The binder covers a patch of the endoribonuclease YbeY from Rickettsiaceae that spans a helix, several strands and nearby loops. The helix offers hydrophobic side chains among polar ones, while the strands and loops mix aromatic and acidic groups.

Target sequence: MKITVEIAFAEQEWDSYPEINKKQISLVVSDIMQRYKNFAKVQEFELSVLLTNNKQMQDLNKKFRQKDATTNVLSFSDVPIHWEQILEFEPYLDYMYLGDVAFGYETIKAEAAVAGIKFMDHFVHLLIHSILHLIGYDHMDDHSATIMQDLEIEILKRFSIASPY

Starting binder, a 65-residue minibinder: MDDDELDARIDAIIIELEADESPEDVDFLFAVNDIKAQFPDMTPEQKRRMRRRLRAAMRRIKRQQ

All structures and binding outcomes here are computed predictions, and none comes from an experiment. Each candidate adds mutations to the baseline, the best binder so far.

Is binding preserved when the binder's phenylalanine 30 goes to leucine and arginine 48 to tyrosine?

Result: No, it is predicted to be reduced. In the binder's second helix, Leu30 keeps the target's Leu60, Lys63 and Phe64 but misses Asp59. In the third helix, Tyr48 still meets the target's Tyr95 but cannot form arginine's salt bridge with Glu44. Either loss could matter.

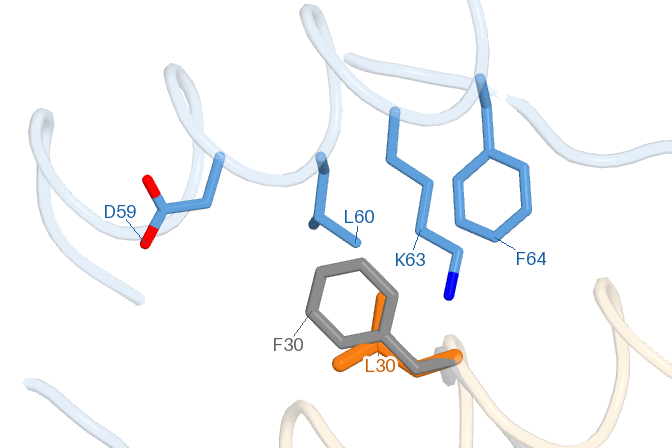
Phenylalanine 30 to leucine beside target Asp59, Leu60, Lys63 and Phe64, with the old side chain gray, the new one orange and target residues blue. These views use one predicted model apiece and draw its polar contacts as dashes; only those that persist from model to model count as bonds in the text.

How does mutating glutamate 24 to leucine compare with the baseline?

Result: It probably underperforms. Glu24, in a binder loop, hydrogen-bonds to the target's Gln56. Leucine has no polar side-chain group and only grazes that residue, which may explain the drop.

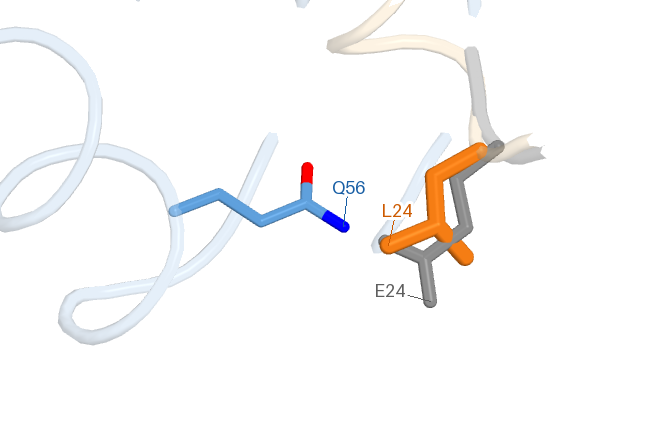
Glutamate 24 to leucine near target Gln56.

Is glutamate 24 to aspartate a favourable change?

Result: No, it is predicted to be unfavourable. The binder cannot be placed reliably, so the new contacts are unknown. Aspartate keeps the charge but is one carbon shorter, suggesting that reach to the target's Gln56 matters too.

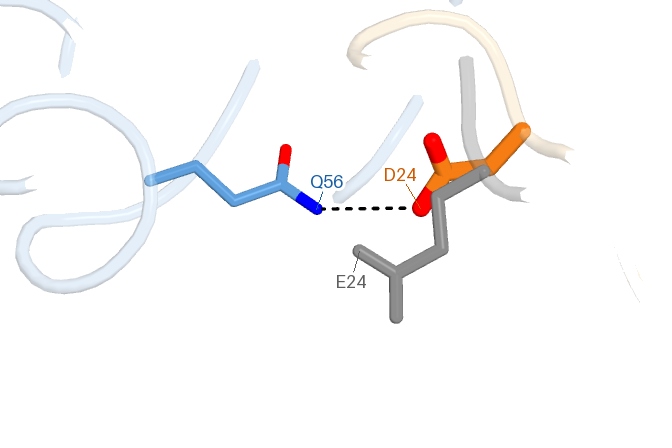
Glutamate 24 to aspartate near target Gln56.

Do leucine 29 to glutamine and arginine 55 to alanine raise binding?

Result: They don't; predicted binding falls sharply. In the baseline, Leu29 rests against the target's Leu50, Leu60 and Asp100, and Arg55 against Glu6. The candidate has no dependable bound structure, and either the added polarity or the lost arginine could be responsible.

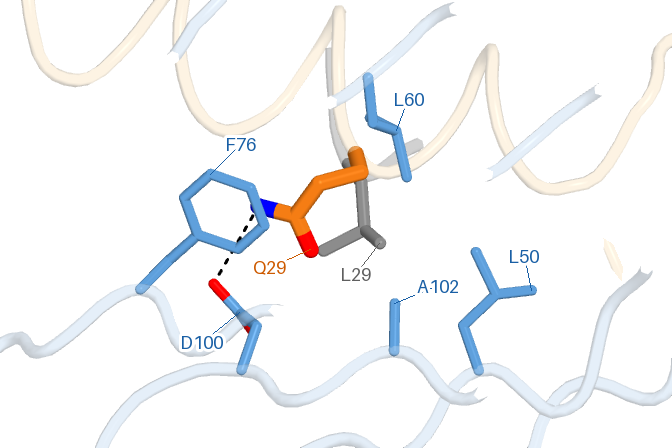
Leucine 29 to glutamine among target Leu50, Leu60, Phe76, Asp100 and Ala102.

If we swap lysine 47 to arginine, does the binder hold on any differently?

Result: Yes, it is predicted to hold on better. Both residues lie against the target's Asp78 and form a salt bridge with it from the third helix. Arginine's broad guanidinium group may pair better with the carboxylate, though the contacts show no difference. Arg47 joins the baseline.

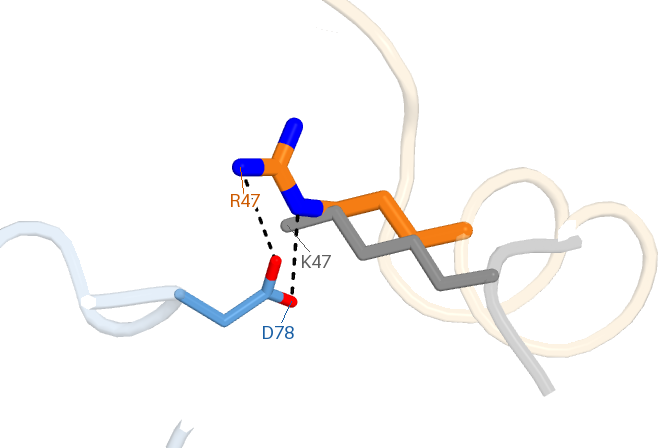
Lysine 47 to arginine beside target Asp78.

How do asparagine 33 to aspartate and arginine 55 to glutamate alter the interaction?

Result: The modelled interaction is greatly diminished, and the binder's placement is uncertain. Asn33 sits against the target's Phe64 and Phe76, poor company for a charge, while Arg55 lies against acidic Glu6, which could repel glutamate. Both mutations are plausible causes.

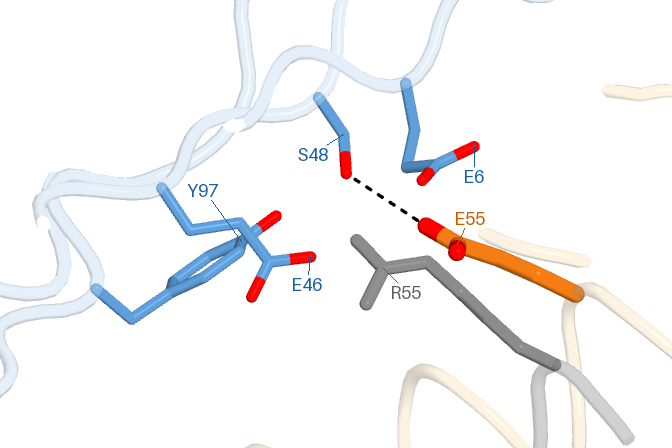
Arginine 55 to glutamate near target Glu6, Glu46, Ser48 and Tyr97.

Is binding preserved with valine 26 to isoleucine and asparagine 33 to leucine?

Result: It is predicted to be preserved and improved. Ile26 brings an extra carbon to the same target residues, Leu50, Gln56 and Leu60. Leu33 replaces a polar amide with hydrocarbon against Phe64 and Phe76. Better hydrophobic packing is a likely reason, though the credit cannot be divided. The binder's Arg55 also gains a hydrogen bond to the target's Ser48, while Leu29 leaves Leu50. Both mutations carry forward.

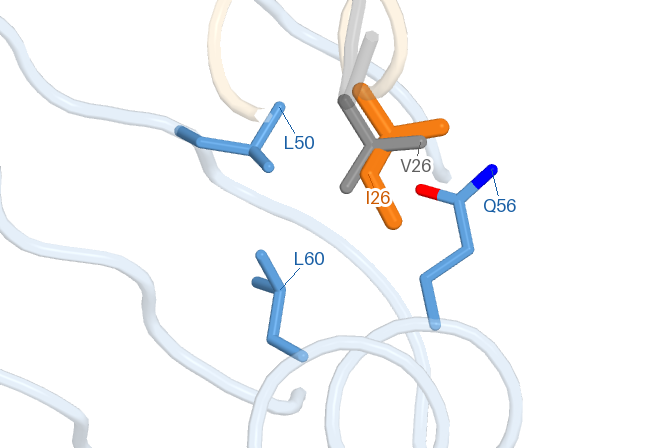
Valine 26 to isoleucine against target Leu50, Gln56 and Leu60.

How does alanine 37 to arginine compare with the baseline?

Result: It probably matches it. Ala37, in the second helix, has no lasting target contact. Arginine reaches the target's Phe64 but brings positive charge near Lys63, and the binder's Arg47 loses its packing against Asp78. These effects may cancel, and the baseline stays.

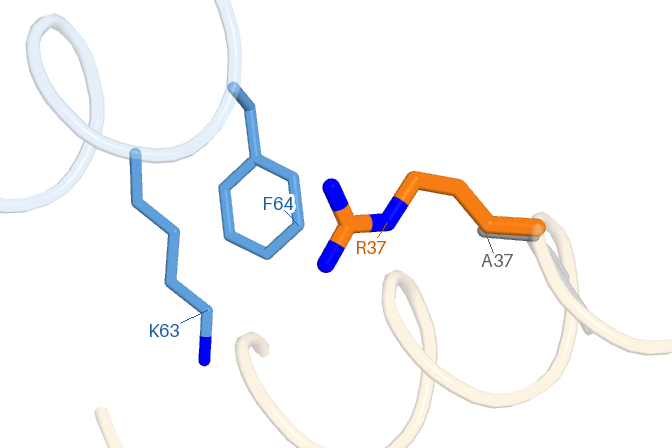
Alanine 37 to arginine near target Lys63 and Phe64.

Would phenylalanine 30 to tryptophan favour binding?

Result: No, the prediction is unfavourable. Tryptophan touches the same target residues, Asp59, Leu60, Lys63 and Phe64. Elsewhere, the binder's Leu29 and Lys36 gain contacts, while Arg55 loses its hydrogen bond to the target's Ser48. The bulkier ring may shift the binder, but the contacts do not settle the cause.

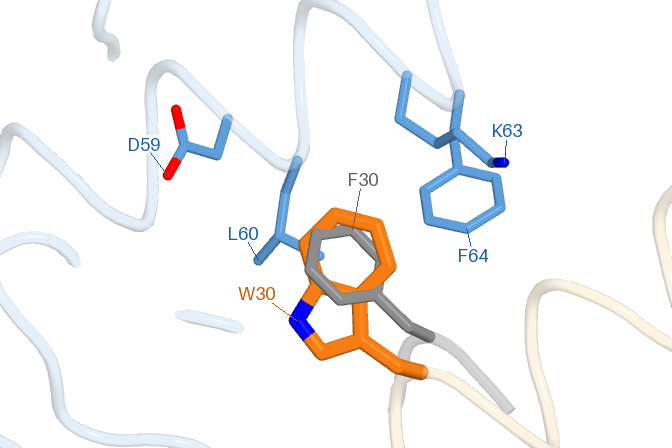
Phenylalanine 30 to tryptophan beside target Asp59, Leu60, Lys63 and Phe64.

Do leucine 33 to tyrosine and arginine 55 to threonine raise binding?

Result: No, they lower predicted binding steeply, leaving no trustworthy bound structure. Baseline Arg55 touches the target's Glu6, forms a salt bridge with Glu46 and hydrogen-bonds to Ser48. Short, neutral threonine is unlikely to replace all that, and tyrosine may crowd the target's Phe64 and Phe76.

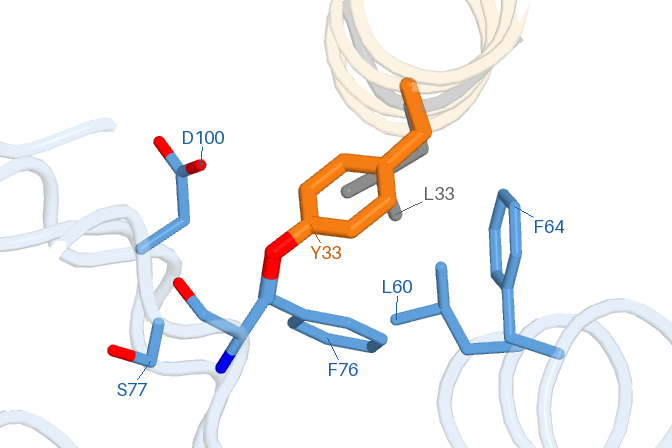
Leucine 33 to tyrosine among target Leu60, Phe64, Phe76, Ser77 and Asp100.

With leucine 33 to phenylalanine and arginine 55 to tyrosine, does the binder's hold change?

Result: Yes, it is predicted to lose much of its hold, and its position is again unresolved. Tyrosine cannot supply Arg55's salt bridge to the target's Glu46. That loss alone might suffice, so we cannot tell whether a ring fits at binder position 33.

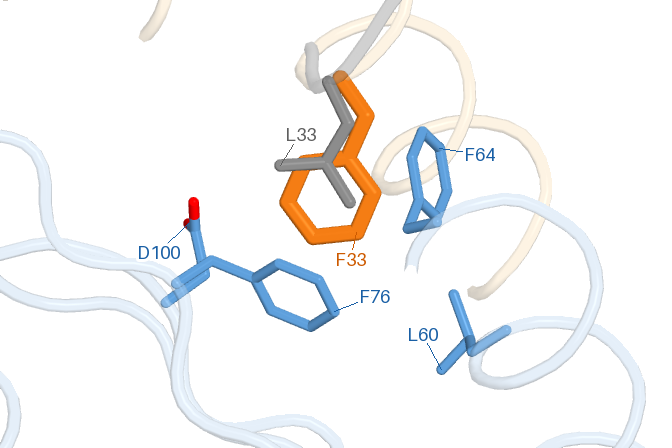
Leucine 33 to phenylalanine among target Leu60, Phe64, Phe76 and Asp100.

What do aspartate 25 to proline, leucine 29 to lysine and arginine 51 to glutamate do to the interaction?

Result: The computed interaction is greatly diminished. Asp25 rests on the target's Ala8, which proline only brushes. Lys29 gives up the target's Leu60 but reaches Ser48 and Leu50 and pairs with Asp100. Glu51 keeps a hydrogen bond to the target's Tyr97, yet loses arginine's salt bridges to Asp78 and Asp100 and sets negative charge near the latter. This reversal is a plausible cause, though the binder's Glu24 also loses its bond to Gln56.

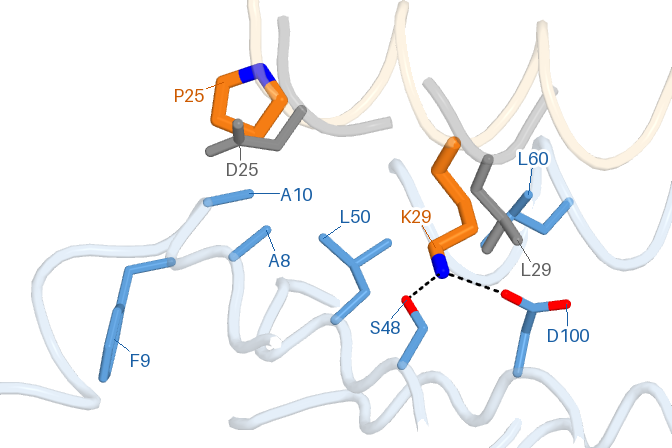
Leucine 29 to lysine and aspartate 25 to proline near target Ala8, Ser48, Leu50, Leu60 and Asp100.

Does binding survive aspartate 25 to glycine and arginine 47 to glutamine?

Result: Yes, it is essentially preserved in the prediction. Gly25 only skims the target's Ala8 and Leu50, and Gln47 gives up the salt bridge to Asp78. The contacts do not explain why this costs so little, given arginine's earlier gain. The baseline is unchanged.

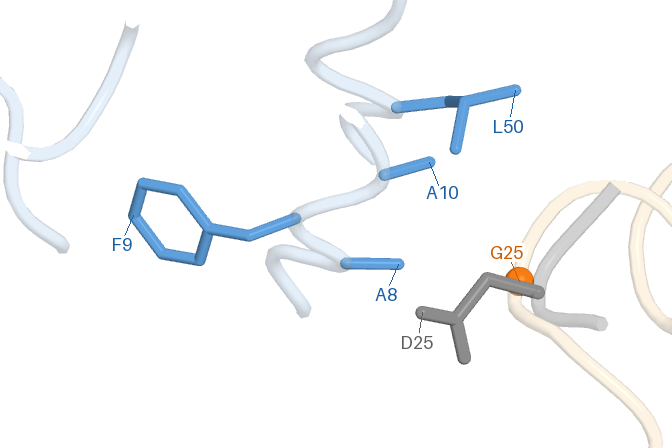
Aspartate 25 to glycine near target Ala8, Phe9, Ala10 and Leu50.

How does a candidate with phenylalanine 30 to leucine, arginine 51 to lysine and arginine 59 to histidine compare?

Result: It probably underperforms the baseline. Of phenylalanine's target partners, Leu30 retains only Phe64. Lys51 keeps the target's Tyr97 and Asp100 and adds Ser48, but drops Asp78. His59 loses arginine's salt bridge to the target's Glu6. The binder's Glu24 and Arg55 also lose hydrogen bonds, so no single cause stands out.

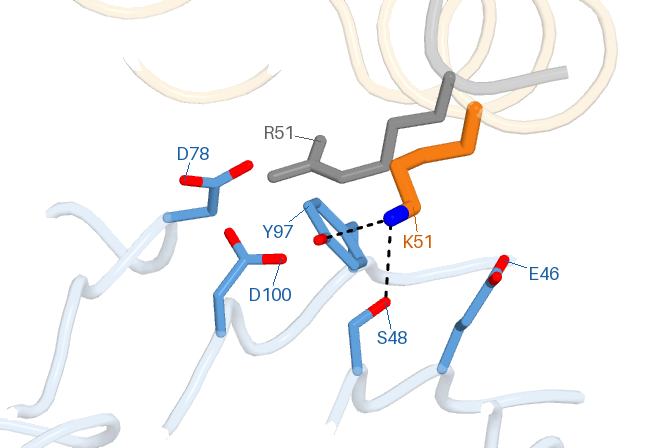
Arginine 51 to lysine among target Glu46, Ser48, Asp78, Tyr97 and Asp100.

Are phenylalanine 30 to methionine and alanine 37 to arginine favourable together?

Result: Yes, they are predicted to be favourable. Met30 lies against the target's Asp59, Leu60 and Phe64 but leaves Lys63. Arg37 meets Phe64 and now hydrogen-bonds to the backbone of Lys63. Since Arg37 alone was neutral on this baseline, the gain points to methionine or to the pairing. Its flexible, unbranched chain may fit better than a ring or leucine's fork. Both mutations enter the baseline.

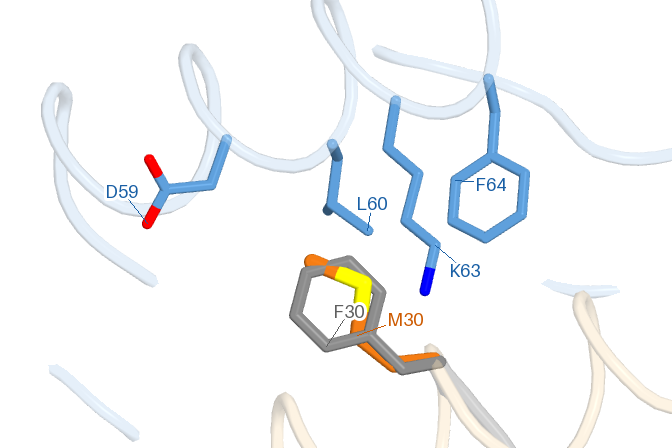
Phenylalanine 30 to methionine beside target Asp59, Leu60, Lys63 and Phe64.

Do isoleucine 26 to phenylalanine and arginine 55 to valine raise binding?

Result: They don't; expected binding is far lower. Phe26 keeps the target's Gln56 and Leu60 but loses Leu50. Val55 scarcely reaches Glu46, and arginine's salt bridge and hydrogen bond vanish. The binder's Glu24 and Met30 also lose their contacts with the target's Gln56, Asp59 and Leu60, suggesting a wider disturbance.

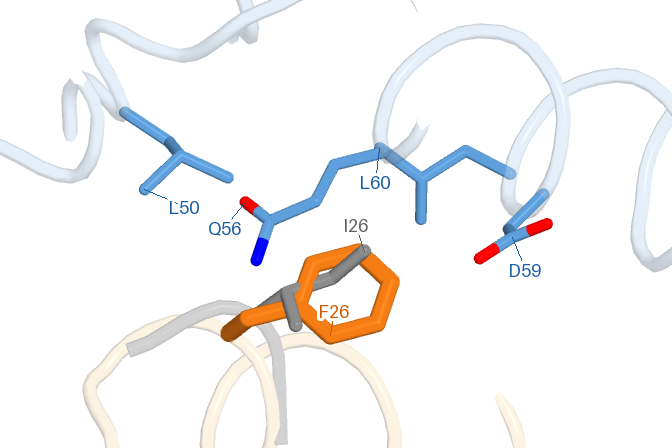
Isoleucine 26 to phenylalanine near target Leu50, Gln56, Asp59 and Leu60.

If we swap serine 22 to asparagine, proline 23 to valine and phenylalanine 28 to tyrosine, does the hold differ?

Result: Yes, the modelled binder holds on better. Loop positions 22 and 23 have no stable target contact before or after, and Tyr28, in the second helix, comes only into slight contact with the target's Asp100. The binder's Arg51 even loses bonds to Tyr97 and Asp100, so the contacts do not explain the gain. All three mutations are kept.

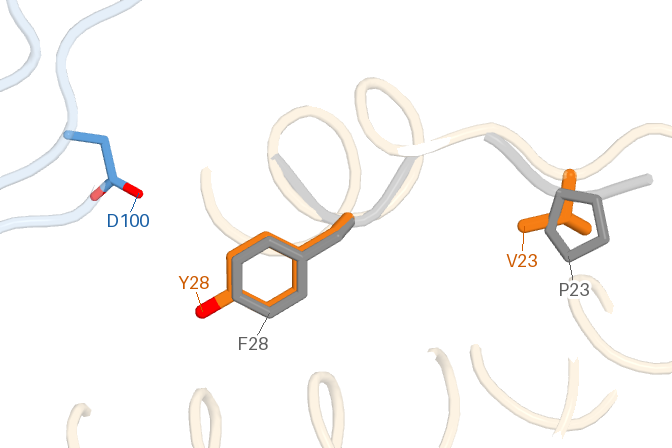
Phenylalanine 28 to tyrosine and proline 23 to valine, with target Asp100.

How do isoleucine 15 to alanine, glutamine 38 to glutamate and arginine 63 to alanine alter the interaction?

Result: They leave the predicted interaction about the same. These positions, one in each binder helix, make no sustained target contact in either form, which probably explains the tolerance. The baseline stays.

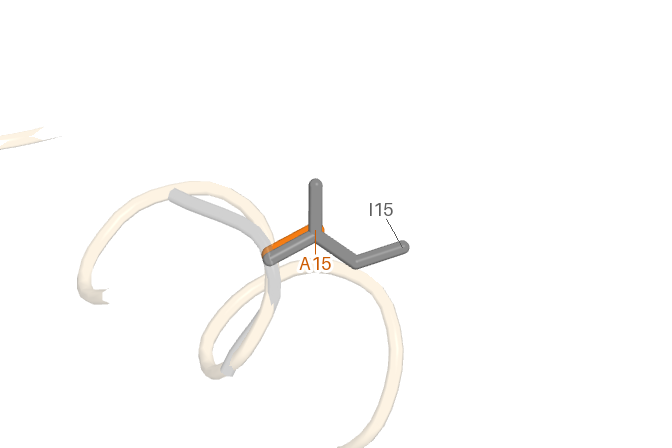
Isoleucine 15 to alanine, with no target residue close enough to draw.

The best design overall carries Asn22, Val23, Ile26, Tyr28, Met30, Leu33, Arg37 and Arg47. It is predicted to bind far better than the start, with a confidently modelled interface.

Final binder: MDDDELDARIDAIIIELEADENVEDIDYLMAVLDIKRQFPDMTPEQRRRMRRRLRAAMRRIKRQQ

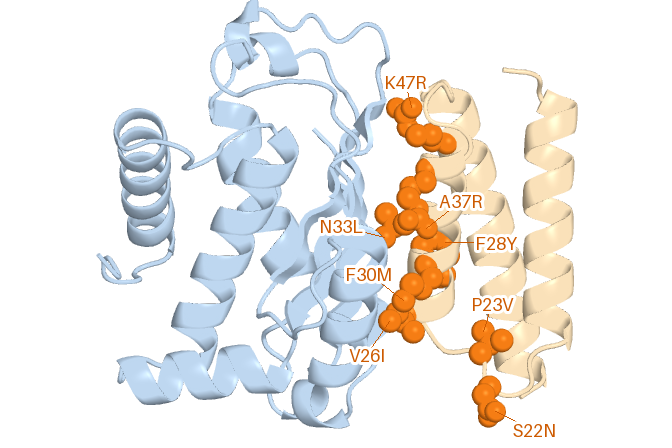
The final complex, with the target pale blue, the binder pale orange and side chains that differ from the start as orange spheres.

For this target, the predictions favour nonpolar side chains along the binder's second helix: Ile26, Leu29, Met30 and Leu33, covering the target's Leu50, Leu60, Phe64 and Phe76. Moderate size seems to suit this patch, since candidates introducing rings at 26, 30 or 33 fare worse, although only Trp30 is tested alone. At the edges, they favour Glu24 reaching the target's Gln56, and Arg37 when paired with Met30.

On the third helix, the predictions favour positive charge facing the target's acids: Arg55 at Glu6 and Glu46, Arg51 at Asp78 and, less decisively, Arg47 there too. Every candidate replacing Arg55 fares far worse, though each carries another mutation. The changes to avoid, by these predictions, are removing that arginine, putting acids at binder positions 33, 51 or 55, making position 29 polar, and shortening Glu24 or removing its polar tip.